Our target is a BolA family transcriptional regulator from Alphaproteobacteria, or possibly one domain of it. The site spans a helix, a neighbouring strand and several nearby histidines, and we approach it with a minibinder of 64 residues.

Here is the target: MPQLTDRLSRIHELLTEAFQPVELEITDDSAKHAGHAGARPEGETHYSVRIISAAFEGLSRVQIQRSVMLALQQEFDTGLHALALKANAPKS

And here is the starting binder, our first baseline: QIRFKGELSDKQIKEIIDYVVSAQGMPEKEAKEMREFQFSEIMSVPEKYRADAAAALVKSMLLQ

Folding the sequences together gives this model.
Amino acid sequence: MPQLTDRLSRIHELLTEAFQPVELEITDDSAKHAGHAGARPEGETHYSVRIISAAFEGLSRVQIQRSVMLALQQEFDTGLHALALKANAPKS
Amino acid sequence: QIRFKGELSDKQIKEIIDYVVSAQGMPEKEAKEMREFQFSEIMSVPEKYRADAAAALVKSMLLQ
């Protein structure tokens, strides 16, 4: 049977598989940007992600950003336009 | 709740990137890499959506 998957679920799967995060929070911000000319009809274009993962230990901030954007490349290729990212290693 | 009105010029995008990266206090080598990376990422987005991408960057860098 075909299975429909929304972008939030796909982002969750991609980040979970890539980083095995201890914390992962994803918010669809698309409604905050709707209501004017140029808004995309399908939505699912703007997201906020908060992620905490041991995979980020020892990486610079630019390296963390790069790795997350690479993991989500296919979403950017298919309509993700804006990602607000808070990504950190666990504290200790 | 960060939003830039209209389309941003390349210069405005660079100014936004410079501002948010400078606010982080990272070493200059890392800051240079971050500015280049973020500019490349924003410029890969269709022009009409670059203001949204820039707003997401501000949220990422100033609201951590």

Every structure and binding effect here is a model's prediction, and experiments might show otherwise. Each round makes one or more replacements in the baseline, the best design so far, and is compared with it.

We begin with p.Phe37Gln. In the binder's second helix, Phe37 lies against the target's Gln65, Arg66 and Met69. The result is a large predicted loss, and the model cannot place the binder with confidence. A flexible, polar glutamine probably cannot cover this helical surface as a broad aromatic ring does.

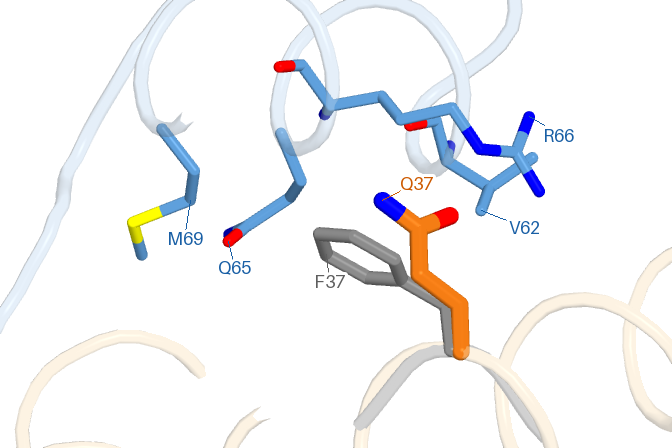
Here p.Phe37Gln is laid onto the baseline pose by target Val62, Gln65, Arg66 and Met69, with the old side chain gray, the new one orange and target residues blue. These views use one predicted model apiece and draw its polar contacts as dashes; a bond that most other predictions lack is treated as absent in the text.

Round two is p.Asp52Asn/p.Ala53Thr, in the third helix. Asp52 rests against the target's His46 and hydrogen-bonds to it, while Ala53 grazes target His81 and Ala82. The pair is predicted to weaken binding greatly, and no reliable arrangement emerges. The cause could be the lost charge, the added bulk or both.

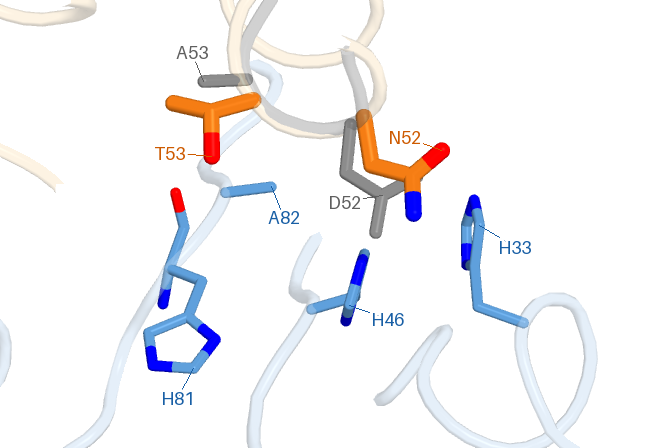
The pair p.Asp52Asn/p.Ala53Thr is overlaid on the baseline pose near target His33, His46, His81 and Ala82.

Round three, p.Asp52Thr, changes only the residue bonded to target His46. By the model, this variant is far less likely to bind, and its position is uncertain. Threonine is neutral and has a shorter reach, so it may be unable to keep that bond.

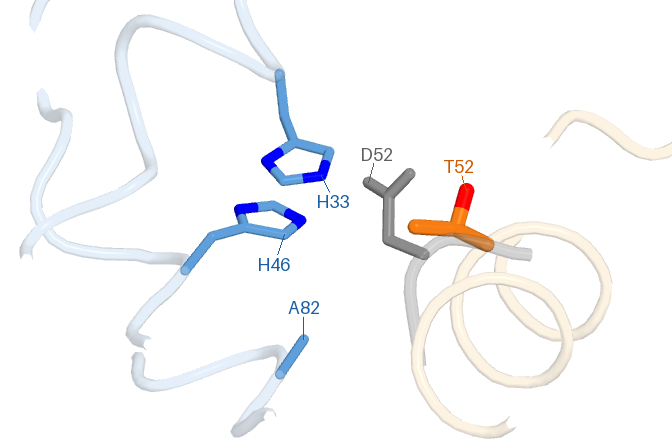
We see p.Asp52Thr with target His33, His46 and Ala82.

Round four puts an amide at the same contact with target His46: p.Asp52Gln. This is expected to hurt, though less severely, and again the binder has no dependable placement. Glutamine can form hydrogen bonds, but like asparagine and threonine it is uncharged, which suggests that aspartate's charge matters along with its shape.

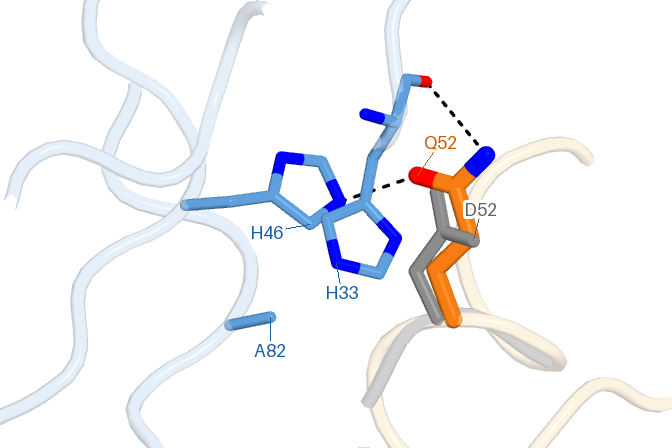
This view shows p.Asp52Gln beside target His33, His46 and Ala82.

In round five, p.Ala53Leu enlarges the alanine that skims the target's His81 and Ala82. The predicted loss is large, with no trustworthy complex to inspect. There may be little room where the binder's helix meets the target's strand, which would also fit the earlier variant carrying threonine here.

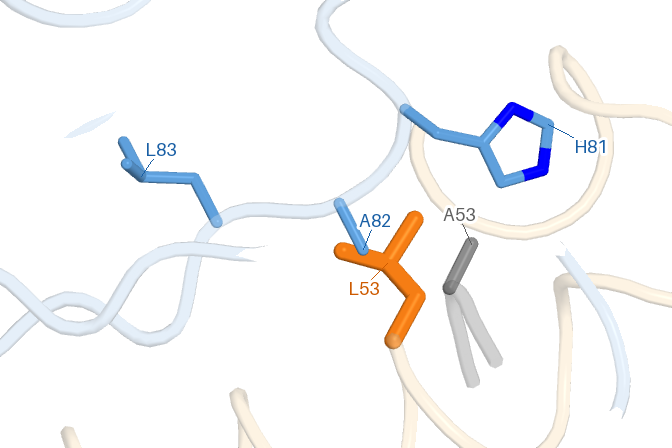
Target His81, Ala82 and Leu83 are drawn around p.Ala53Leu.

Round six returns to the second helix with p.Glu33Lys, reversing the charge of a residue that leans on target Val62. Binding is predicted to weaken sharply, and the new contacts cannot be assigned. The target's helix carries Arg61 and Arg66, so an acid plausibly suits the neighbourhood better than another positive charge.

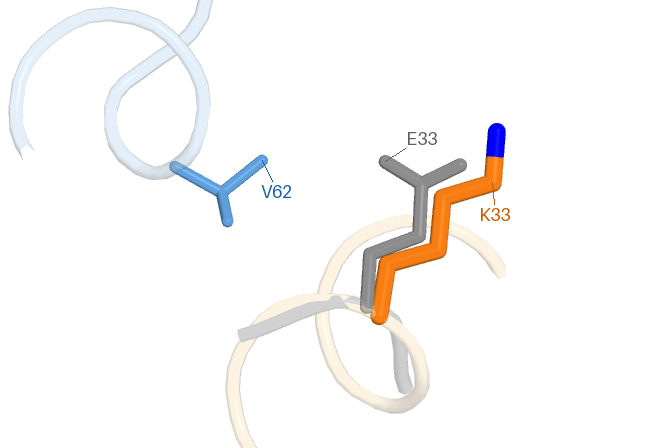
On the baseline pose, p.Glu33Lys appears next to target Val62.

Round seven is p.Met34Ile, one step along, where methionine touches the target's Arg61, Val62 and Gln65. The model makes this design much less likely to bind and leaves its docking unresolved. Both side chains are hydrophobic, but isoleucine branches near the backbone and probably lacks the reach and flexibility needed here.

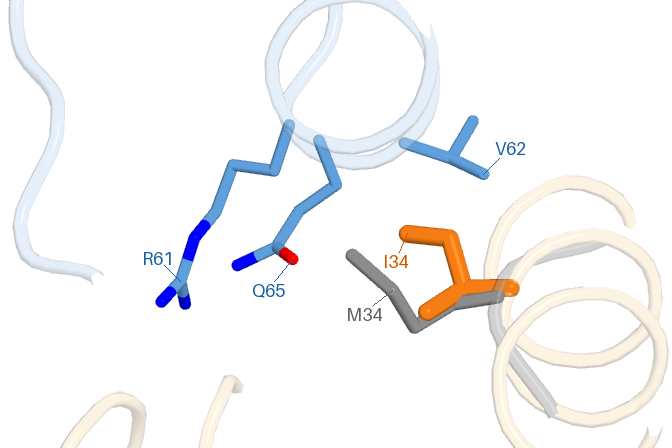
An overlay on the baseline pose shows p.Met34Ile with target Arg61, Val62 and Gln65.

Round eight, p.Arg3Tyr, alters a loop near the binder's amino terminus, where arginine only brushes target Lys32, His33 and His36. A large predicted loss follows, without a credible placement. Those faint contacts do not explain an effect of this size.

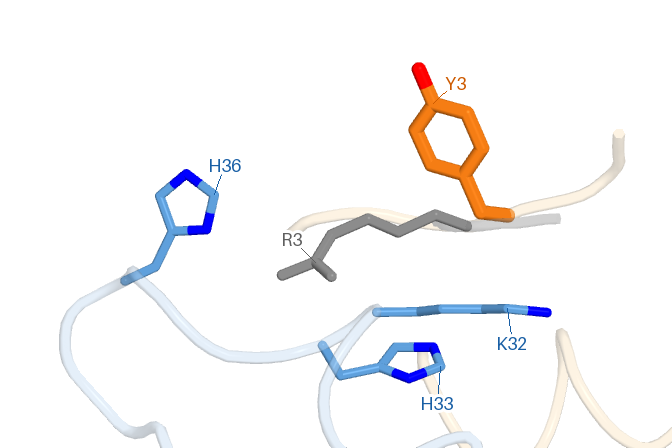
Target Lys32, His33 and His36 accompany p.Arg3Tyr, superimposed on the baseline pose.

For round nine we have p.Phe37Tyr/p.Tyr49Phe. One adds a hydroxyl to the ring over target Gln65, Arg66 and Met69; the other removes one from a third-helix ring against target His81. Together they are expected to hurt. Tyr37 keeps target Gln65 and Arg66 but trades Met69 for Val62, while Phe49 keeps His81 and adds target Gly38. Losing the hydrophobic contact with methionine may matter, though we cannot separate the two replacements.

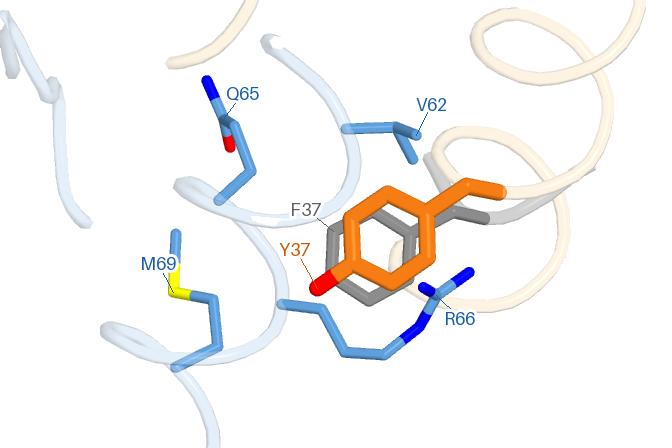
The replacement p.Phe37Tyr is shown with target Val62, Gln65, Arg66 and Met69.

Round ten, p.Glu33Leu, swaps the glutamate against target Val62 for a hydrophobic residue. It is predicted to weaken binding substantially, and the model settles on no convincing complex. With both leucine and lysine faring poorly, the likelier need at this position is negative charge near the target's arginines.

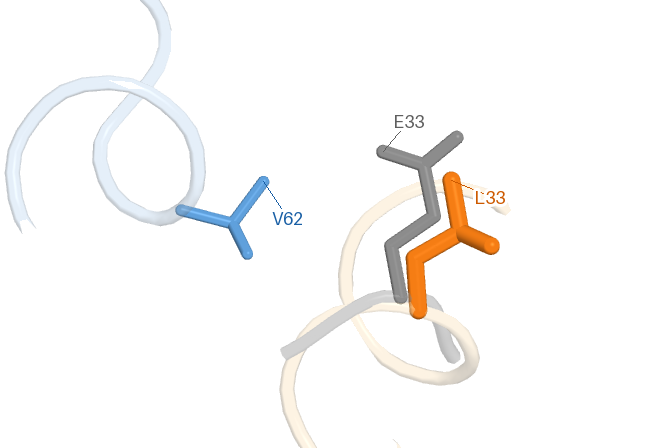
Here is p.Glu33Leu, set onto the baseline pose beside target Val62.

Round eleven is p.Arg3Tyr/p.Met34Asp. Arg3 lightly meets target Lys32, His33 and His36, and Met34 sits against target Arg61, Val62 and Gln65. This combination is far less likely to bind, by the model, and its geometry is uncertain. The tyrosine alone already gives a large predicted loss, so we learn little about the aspartate.

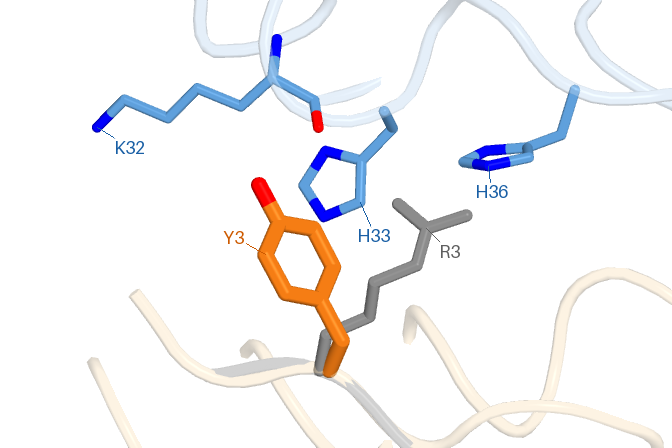
From this pair, p.Arg3Tyr is overlaid on the baseline pose with target Lys32, His33 and His36.

Round twelve, still working from the starting design, is p.Met61Phe. The binder's Met61, in the third helix, makes only glancing contact with the target's Arg61. This replacement is predicted to strengthen binding. The phenylalanine now lies against that arginine, probably because a flat, rigid ring offers a good surface for its long side chain and charged tip. Phe61 joins the baseline.

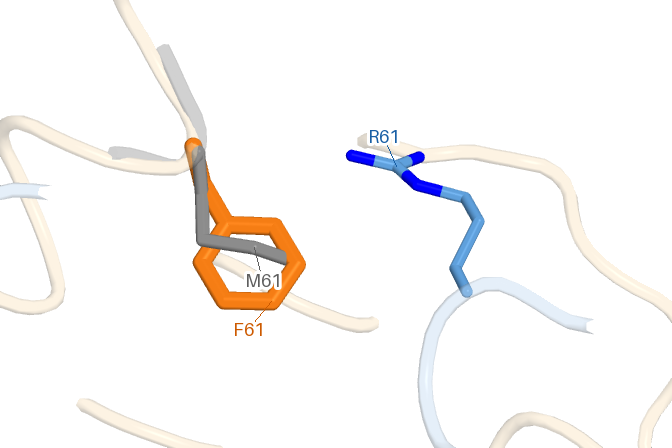
The binder's p.Met61Phe is seen beside the target's Arg61.

Round thirteen changes two loop residues: p.Pro27Ser/p.Val45Lys. Pro27 has no lasting contact with the target, and Val45 just reaches target His81. We get a predicted gain, and both replacements carry forward. Ser27 still makes no steady contact, while Lys45 grazes target Phe76 and His81. These contacts explain little; either lysine's reach or altered loop flexibility could contribute.

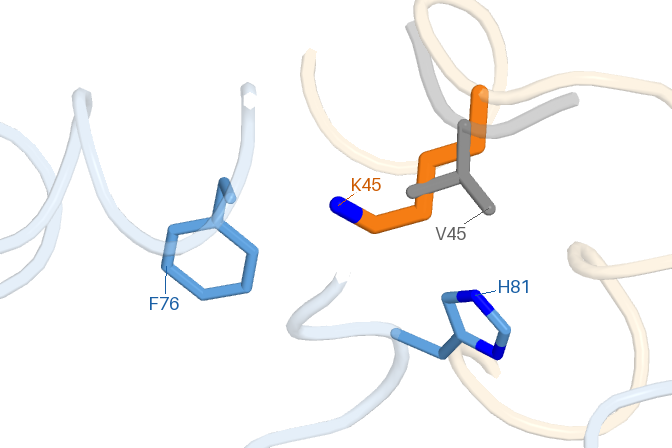
This close-up shows p.Val45Lys with target Phe76 and His81.

In round fourteen, p.Gln38His replaces a second-helix glutamine that hydrogen-bonds to target Gln65. It is expected to hurt badly, so glutamine stays. The histidine only skims target Gln65 and Met69, and the bond is gone. Elsewhere, binder Met26 shifts from target Arg61 to Val62, binder Met34 leaves Arg61, and binder Phe37 exchanges Val62 for target Leu70. Binder Lys45 gains a hydrogen bond to the backbone of target Leu80. Perhaps the stiffer ring fits poorly where glutamine could adapt, but so much shifts that the cause is unclear.

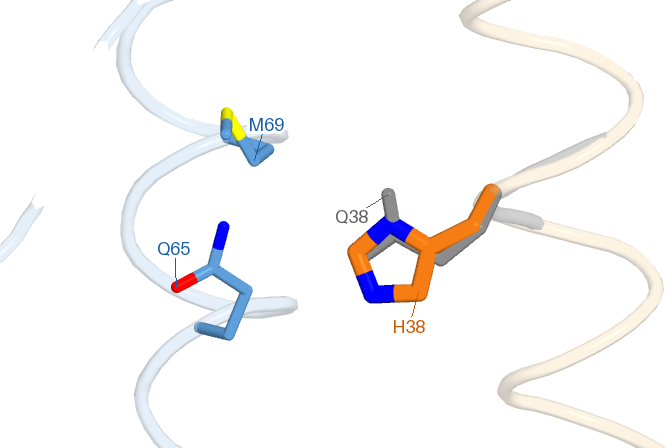
With the old binder laid onto the new pose, p.Gln38His appears by target Gln65 and Met69.

Round fifteen is p.Glu41His, a turn further along, where glutamate scarcely meets target Met69. The model finds this design more likely to bind, and it becomes the baseline. His41 settles against target Met69 and Phe76, a nonpolar patch that plausibly prefers a ring to a carboxylate. Hydrogen bonds also appear from binder Arg3 to target His36 and from binder Glu30 to target Ser60. Binder Met26 and Met34 shift as in the previous round, and Phe37 again leaves target Val62, so those movements alone cannot account for either outcome.

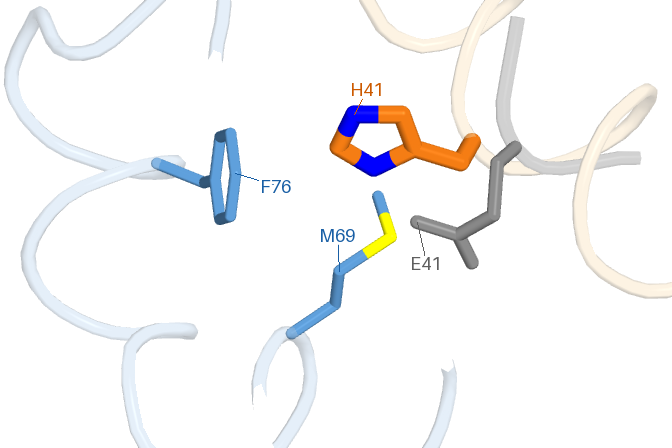
Target Met69 and Phe76 are shown with p.Glu41His.

Round sixteen, p.His41Trp, enlarges the ring that touches target Met69 and Phe76. The outcome is a predicted loss, and histidine stays. Tryptophan keeps both contacts, but binder Phe37 moves from target Met69 to Val62, and binder Glu30 loses its bond to target Ser60. Binder Met26 and Met34 return to target Arg61. The bigger ring may crowd Phe37 away from the methionine they share.

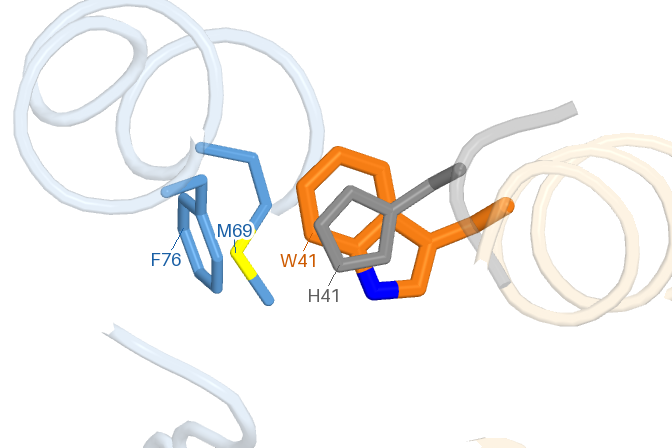
We see p.His41Trp alongside target Met69 and Phe76.

The best design overall is therefore the one from round fifteen, carrying p.Pro27Ser/p.Glu41His/p.Val45Lys/p.Met61Phe. By the model it is far more likely to bind than the start, and its interface is predicted with confidence.

Its sequence is: QIRFKGELSDKQIKEIIDYVVSAQGMSEKEAKEMREFQFSHIMSKPEKYRADAAAALVKSFLLQ

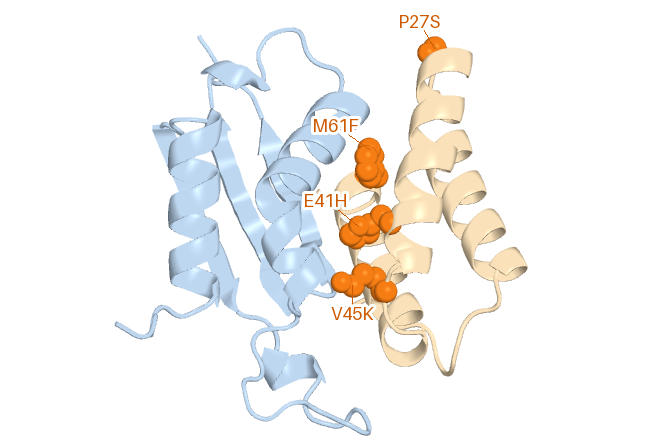
The whole final complex has the target in pale blue, the binder in pale orange and the side chains that differ from the start as orange spheres.

So what does this target want? Along its helix, the predictions favor rings of suitable size: binder Phe37 on target Arg66, Met69 and Leu70, binder His41 on Met69 and Phe76, and binder Phe61 on Arg61, Val62 and Gln65. Around these, they favor a binder that keeps flexible Met34, polar Gln38 and acidic Glu33, which forms a salt bridge with target Arg66 in the final model.

Near the target's histidines, they favor binder Asp52, bonded to His36 and His46, and binder Arg3, bonded to His36, with a small residue at position 53. Binder Lys45 ends up hydrogen-bonded to target His81 and the backbones of Phe76 and Leu80, although its predicted benefit is never separated from that of Ser27. Binder Ala56 and Ser60 line the target's strand, but remain untested.

The predictions argue against removing the binder's negative charges at 33 and 52, its arginine at 3 or its ring at 37. They also disfavor branching at 34, histidine at 38, added bulk at 53 and a ring as large as tryptophan at 41.